Client: The binder covers a target surface made of one helix face and the neighboring loops. The target is a bacterial tautomerase family protein, possibly just one domain of it, and the binder is a 63-residue minibinder.

Target sequence: MSQVKLYGVREQLLPIRERLSDVVHSCVVDALQFPANKRAHRFFYLDKDDFYWPETASERYVILEFMMMEGRTVETKKRLIHLLYERVCEQLDLAVTDLEICILESPAHNWGFRGMTGDEIQLNYTITI

Starting binder: SAEEEYQRAKAESRRAFRIYLAVYGGPEAGNPERIREVHDELLRSAFELVRAWKRLQEALANQ

Modelled complex:
């Protein structure tokens, strides 16, 4: 299970939302062997006065927060992060300093969907890579 | 031009990132001086790209 929150300034993020979602999902599919038909992206469009970015970035600054079940290796998670920088920055013309990524994990029993806990559910993809 | 500066900064930043990943994933990954060198260049080039983008936006706004 993987869910993504995407944060940015409304005027900068809204026009790129579909392309950004597609590129991010391609990284999740490729790096995590995630099912291509299961996309859970939530956009948070912030007014400029409500969003601060580092001096090395611009108003195009985007934060990606990934929430996923535990089980993937450190190597796989680093590959996801590197792939995100490669594809998002190249395809959306962002500097690497305009993209920030955080991965938050929790055990399967902390997840719930379809009336079950995550450890009760038969998944159709591998988490242990 | 501002556009030419932006495209040059973008190419330079992409190159710096490729070099960073190559060093990170290669035999030099255990050399802290080499890691620092490629990391510093990546940041320098990214900051220049952000500045070039801002100058391009200013130039377009003054048309």
């Amino acid at each position: 299970m993987s869910q993504v929150k995407l944060y940015g300034v409304r005027e900068q993020l809204l026009p790129i939302r579909e392309r950004l979602s597609d590129v991010v999902h391609s990284c999740v599919v490729d790096a995590l062997q995630f099912p291509a038909n299961k996309r859970a992206h939530r956009f948070f469009y912030l007014d400029k006065d409500d969003f601060y970015w580092p001096e090395t970035a611009s108003e195009r600054y985007v934060i990606l927060e990934f929430m996923m079940m535990e089980g993937r290796t450190v190597e796989t998670k680093k590959r996801l992060i590197h792939l995100l920088y490669e594809r998002v920055c190249e395809q959306l013309d962002l500097a690497v300093t305009d993209l920030e990524i955080c991965i938050l994990e929790s055990p399967a029993h902390n997840w719930g969907f379809r009336g079950m806990t995550g450890d009760e559910i038969q998944l159709n993809y591998t988490i242990t890579i | 031009s501002a556009e030419e500066e932006y495209q040059r900064a973008k190419a330079e930043s992409r190159r710096a990132f490729r070099i960073y990943l190559a060093v990170y994933g290669g035999p030099e990954a255990g050399n802290p001086e080499r890691i620092r060198e490629v990391h510093d260049e990546l940041l320098r080039s990214a900051f220049e790209l952000v500045r070039a983008w801002k100058r391009l936006q200013e130039a377009l706004a003054n048309q």

Consultant: Both binder helices lie against that patch. Structures and effects on binding all come from assessing modelled interfaces, not from measurement. Each candidate is compared with the working design, initially your starting sequence.

Client: What does Val38Thr do in the binder's second helix?

Consultant: Predicted affinity holds steady. Neither valine nor threonine makes lasting contact with the target, so the added hydroxyl has no evident partner. Val38 stays.

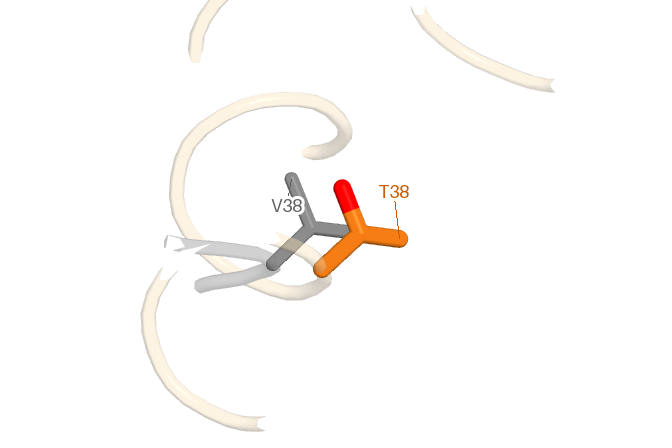
Val38Thr, with the old side chain gray and the new one orange; target residues are blue in close-ups, but none is near enough here. The close-ups each come from a single predicted structure, whose polar contacts are dashed; only those that persist from model to model count as bonds in the text.

Client: And Arg14Glu together with Trp53Gln?

Consultant: Predicted affinity falls sharply, and we keep neither. Arg14 rests against the target's Glu90, and Trp53 covers its loop residues Ser58, Glu59 and Arg60. The candidate has no reliable binding pose. Charge repulsion from Glu90 or loss of the large ring could be responsible, but the pair cannot separate them.

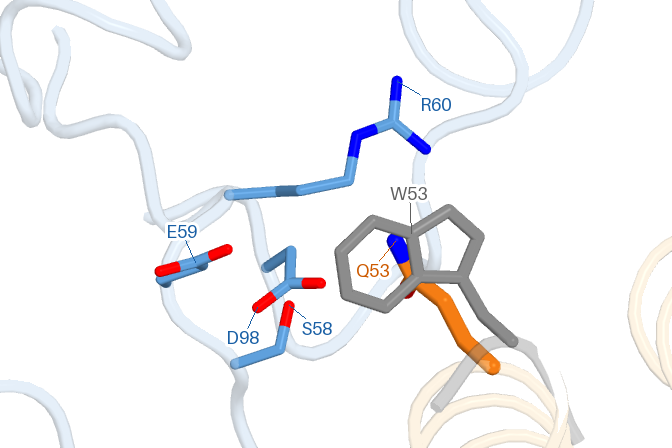
Trp53Gln beside target Ser58, Glu59, Arg60 and Asp98.

Client: How about Phe47Arg, in the second helix?

Consultant: It makes little difference to predicted affinity. Phenylalanine packs against the target's Thr56, whereas arginine only grazes it, so the ring seems dispensable. The working design is unchanged.

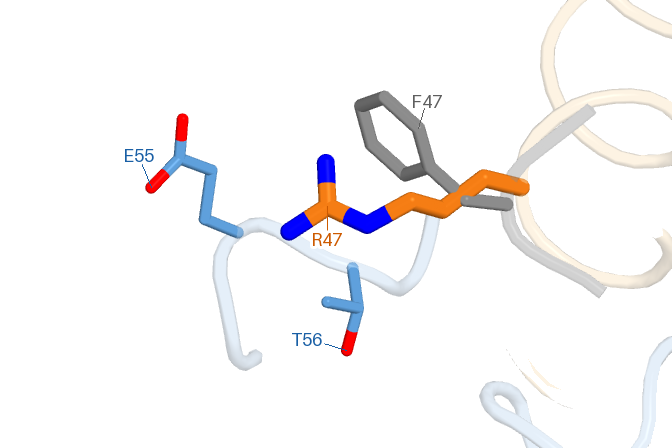
Phe47Arg near target Glu55 and Thr56.

Client: What about Phe17Asn, in the first helix?

Consultant: Predicted affinity falls, so we leave it out. Phe17 lies against Tyr85 and Glu86 on the target's helix, and with asparagine the binder cannot be placed with confidence. A small polar amide is probably a poor substitute for that nonpolar surface.

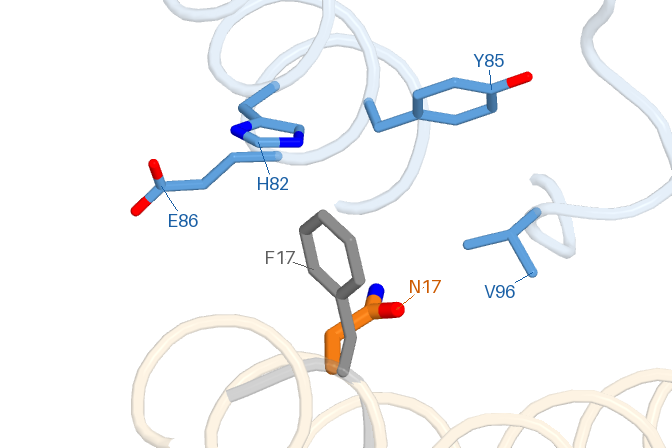
Phe17Asn, with the variant laid onto the earlier design's pose, near target His82, Tyr85, Glu86 and Val96.

Client: What happens with Arg14His?

Consultant: Predicted affinity is about the same. Histidine still touches the target's Glu90, although the binder's Val50 loses contact with target Ala57. A full positive charge appears unnecessary at position 14. We stay with arginine.

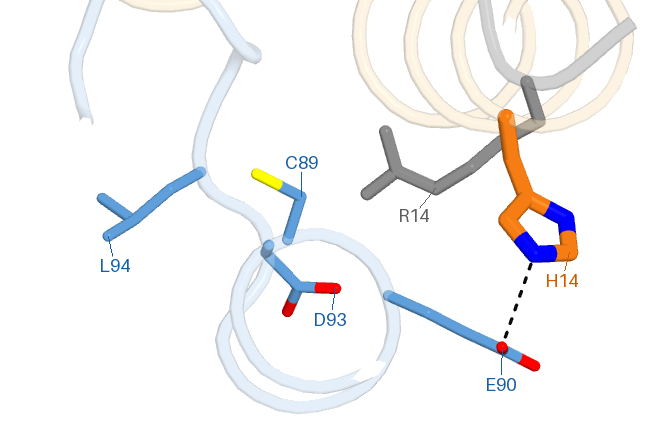
Arg14His among target Cys89, Glu90, Asp93 and Leu94.

Client: And Tyr24Val, farther along that helix?

Consultant: There is no clear change in predicted affinity, and it is not adopted. Tyrosine leans on the target's His82, which valine scarcely reaches. The binder's Val50 and Lys54 also lose their packing against target Ala57 and Ser58, without apparent cost.

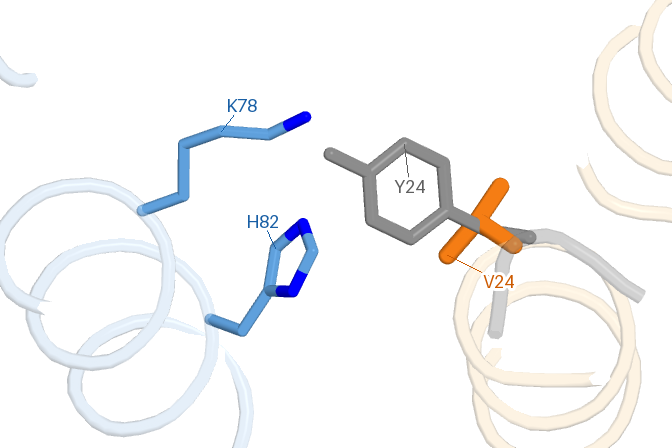
Tyr24Val near target Lys78 and His82.

Client: Does Tyr24Thr behave differently?

Consultant: Predicted affinity stays level here too. Threonine has no consistent target contact at all. Together with valine, that suggests the ring's contact with His82 contributes little. Tyr24 remains.

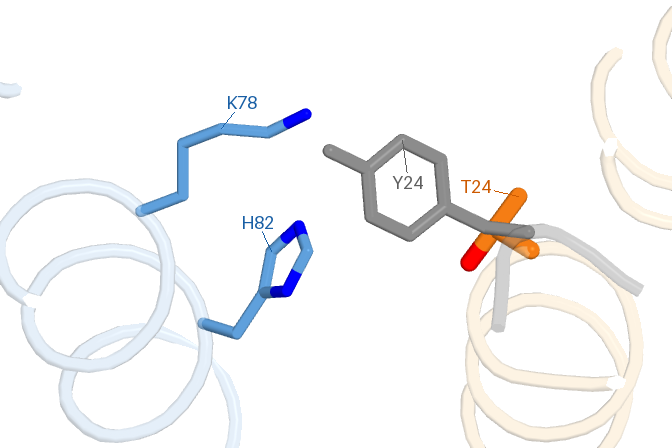
Tyr24Thr near target Lys78 and His82.

Client: What does Phe17Leu do?

Consultant: Predicted affinity rises, and this becomes the working design. Where phenylalanine meets the target's Tyr85 and Glu86, leucine packs against Val96 in the adjoining loop. The binder's Arg18 also gains a salt bridge to target Glu90. Given the asparagine result, I infer that the site favors a nonpolar side chain, with leucine's shape fitting better than a flat ring.

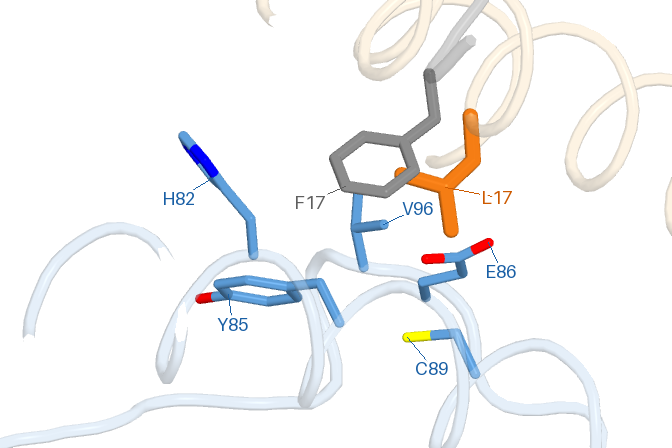
Phe17Leu among target His82, Tyr85, Glu86, Cys89 and Val96.

Client: With Leu17 in place, how does Arg14Tyr fare?

Consultant: Predicted affinity hardly moves. Arg14 now packs on the target's Glu90, hydrogen-bonds to its backbone and forms a salt bridge with Asp93. Tyrosine instead hydrogen-bonds to the backbone of Cys89 and Leu94 and lies against Cys89 and Glu90. It looks like an even trade, so arginine stays.

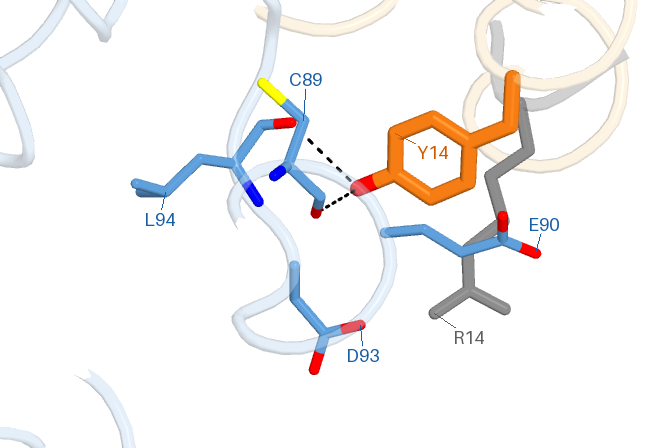
Arg14Tyr among target Cys89, Glu90, Asp93 and Leu94.

Client: And Leu21His, in the same helix?

Consultant: That brings a large fall in predicted affinity, so we keep leucine. Both side chains pack against the target's His82 and Glu86, and histidine even adds a hydrogen bond to Glu86. The contacts alone do not explain the loss; partly burying a polar ring may cost more than the bond returns.

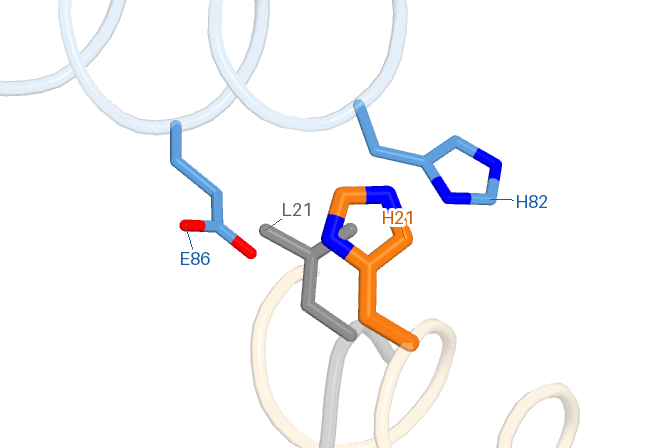
Leu21His against target His82 and Glu86.

Client: What about Lys10Arg, near that helix's beginning?

Consultant: Predicted affinity is essentially unchanged. Arginine preserves lysine's packing and salt bridge with the target's Asp93, while the binder's Arg18 loses its bridge to Glu90. Either positive side chain seems to serve, and Lys10 stays.

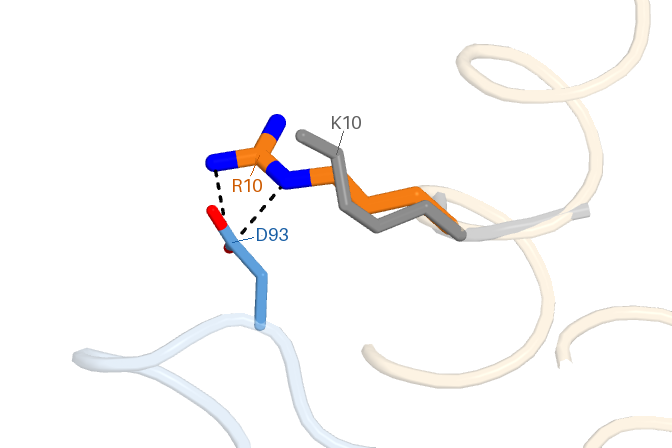
Lys10Arg beside target Asp93.

Client: Back in the second helix, what does Phe47Ile do?

Consultant: It raises predicted affinity and joins the working design. Phenylalanine here touches the target's Thr56 and Thr97; isoleucine keeps only Thr56, while the binder's Ala46 picks up Thr97. The Arg18 salt bridge is lost. Since arginine brings no gain at 47, a compact nonpolar side chain may let the helix settle better, though the contacts do not establish that.

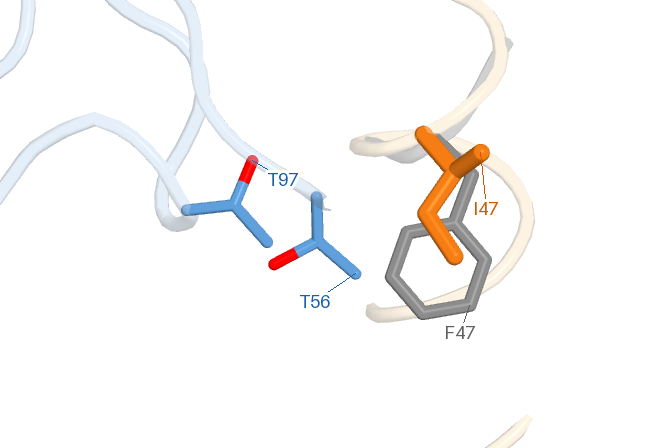
Phe47Ile beside target Thr56 and Thr97.

Client: How does Arg14Tyr do on this background?

Consultant: Again, predicted affinity is level. Tyrosine makes the same exchange, giving up the Asp93 salt bridge and bonding to the target backbone at Cys89 and Leu94. The binder's Arg18 regains its bridge to Glu90, but its Lys54 loses a hydrogen bond to the backbone of target Ala57. We keep Arg14.

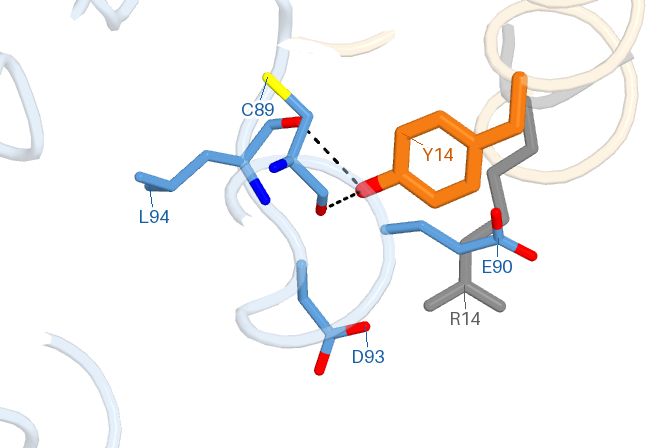
Arg14Tyr with target Cys89, Glu90, Asp93 and Leu94.

Client: And Arg14Phe combined with Leu21Ile?

Consultant: The pair leaves predicted affinity about where it is, and neither carries forward. Phenylalanine packs against the target's Cys89, Glu90 and Asp93 without arginine's polar bonds, and isoleucine keeps leucine's contacts with His82 and Glu86. Elsewhere, the binder's Leu17 gains Tyr85 and Arg18 bridges to Glu90, while Ala46 loses Thr97. Both substitutions seem tolerated, although opposing effects could cancel.

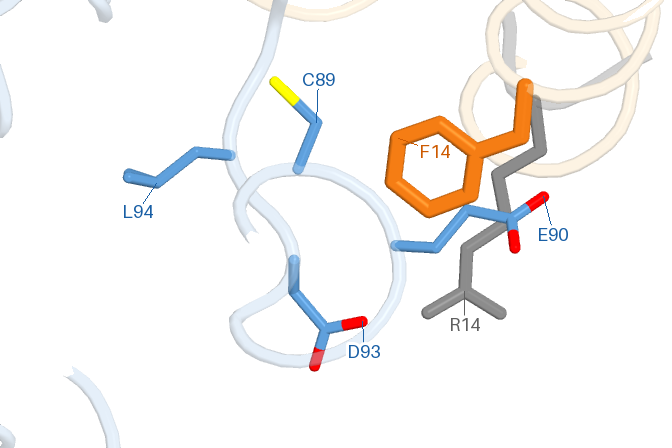
Arg14Phe among target Cys89, Glu90, Asp93 and Leu94.

Client: What happens with Trp53His?

Consultant: Predicted affinity falls, and tryptophan stays. It spans the target's Ser58, Glu59 and Arg60, whereas histidine reaches only Arg60. The binder's neighboring Lys54 also loses its hydrogen bond to Ala57 and its packing on Ser58. The smaller ring probably covers too little of this loop.

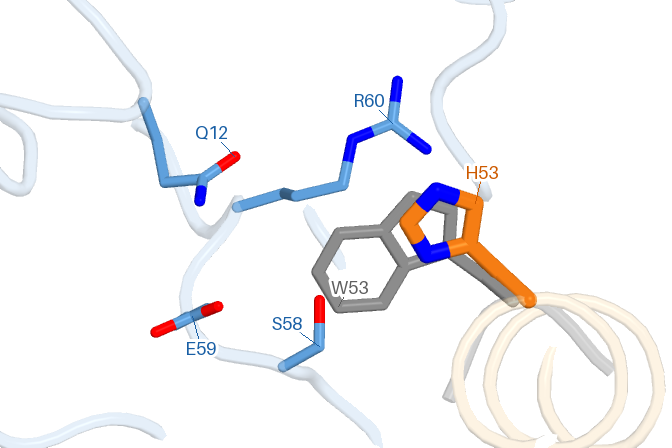
Trp53His near target Gln12, Ser58, Glu59 and Arg60.

Client: How about Tyr6Trp with Lys10Tyr, both early in the first helix?

Consultant: Predicted affinity falls steeply, so both are dropped. Tyr6 only brushes the target's Arg60 and Asp93, while tryptophan packs on Asp93. Tyr10 touches and hydrogen-bonds to Asp93 and Glu90, the latter through its backbone, but cannot replace lysine's salt bridge. The binder's Arg14 also trades its Asp93 bridge and backbone bond for a bridge to Glu90, and Lys54 loses its bond to Ala57. Leaving Asp93 without those positive partners may be the cost, but neither substitution can be blamed alone.

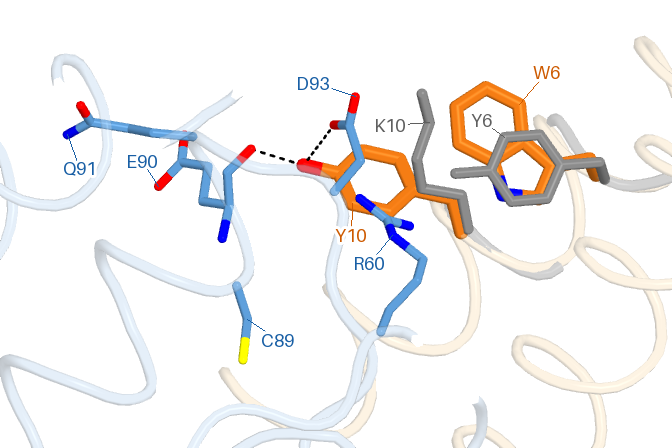
Tyr6Trp and Lys10Tyr near target Arg60, Cys89, Glu90, Gln91 and Asp93.

Client: What about Arg14Tyr with Leu49Met, one in each helix?

Consultant: Predicted affinity rises, and both enter the working design. Tyr14 again replaces arginine's polar contacts with bonds to the target backbone at Cys89 and Leu94, and the binder's Arg18 bridges to Glu90. Leu49 touches the target's Ala95, while the longer, flexible methionine reaches Leu94 as well. Because Arg14Tyr alone is neutral on the same background, methionine probably makes the difference, though it may need the tyrosine alongside.

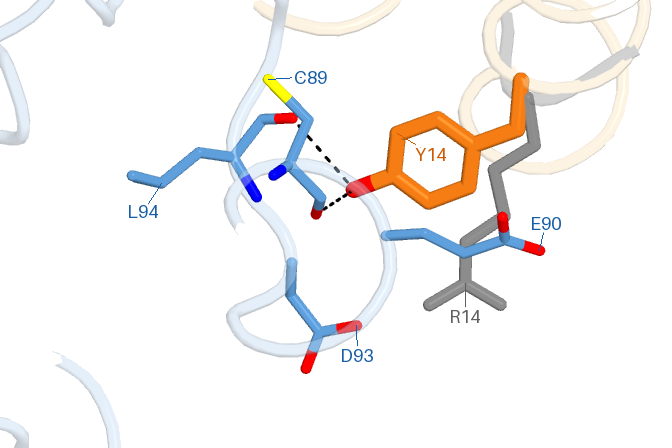
Arg14Tyr beside target Cys89, Glu90, Asp93 and Leu94.

Client: And Val50Tyr with Trp53Tyr, in the second helix?

Consultant: The fall in predicted affinity is large, and we take neither. Val50 sits against the target's Ala57 and Trp53 covers Ser58 through Arg60, but the candidate yields no dependable pose. Tyrosine could be too bulky at 50, too small at 53, or both.

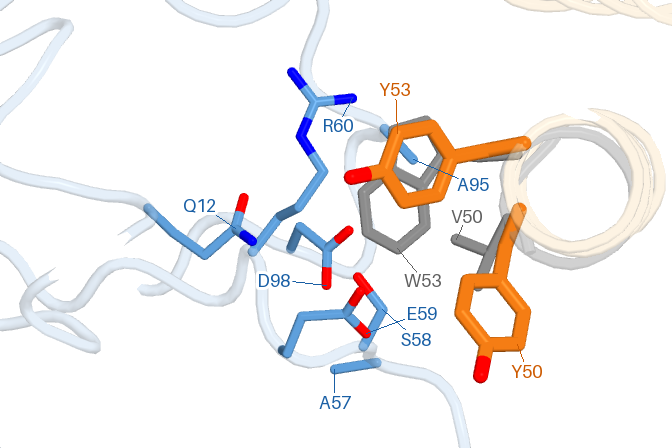
Val50Tyr and Trp53Tyr near target Ala57, Ser58, Glu59, Arg60, Ala95 and Asp98.

Client: What does Ala46Leu do in that helix?

Consultant: Predicted affinity falls a long way, so alanine stays. It lightly touches the target's Ala95, Val96 and Thr97. Leucine packs against Val96, but the binder shifts: its Leu17 and Leu42 lose Val96, and Ile47 loses Thr56. Its Tyr14 now meets Val96, and Lys10 meets Ala95 while nearing the like-charged target Arg60. There seems to be too little room for leucine.

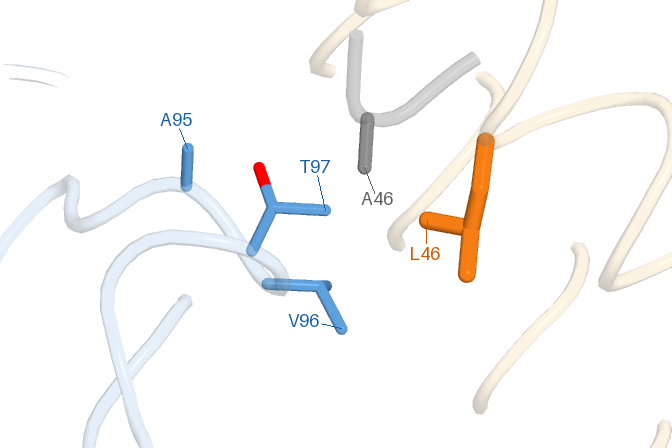
Ala46Leu against target Ala95, Val96 and Thr97.

Client: Which design comes out best overall?

Consultant: The one carrying Arg14Tyr, Phe17Leu, Phe47Ile and Leu49Met. Its predicted affinity is far above the starting binder's, and its interface is modelled with confidence.

Final binder: SAEEEYQRAKAESYRALRIYLAVYGGPEAGNPERIREVHDELLRSAIEMVRAWKRLQEALANQ

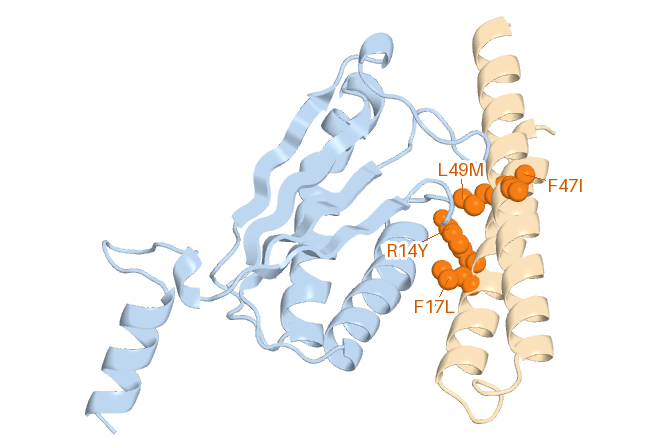
The final complex, with the target pale blue, the binder pale orange and side chains that differ from the start as orange spheres.

Client: So what does this target want from a binder?

Consultant: The predictions favor well-fitted nonpolar side chains along its helix and loops. In the binder, that means leucine at 17 against target Val96, which Leu42 also touches, and leucine or perhaps isoleucine at 21 against His82 and Glu86. They favor isoleucine at 47 by Thr56, methionine at 49 by Leu94 and Ala95 when paired with Tyr14, and tryptophan at 53 across Ser58 to Arg60. A positive side chain at 10 appears to suit Asp93. Position 14 accepts arginine or several ring side chains, while 24 and 38 seem to matter little.

They disfavor polar replacements at 17 and 21, a smaller ring at 53, and extra bulk at 46, where alanine fits. Glu14, Tyr50 and the Trp6 and Tyr10 combination also warrant caution, though each appears only in a double substitution. On this surface, an added contact or hydrogen bond is no guarantee of higher predicted affinity.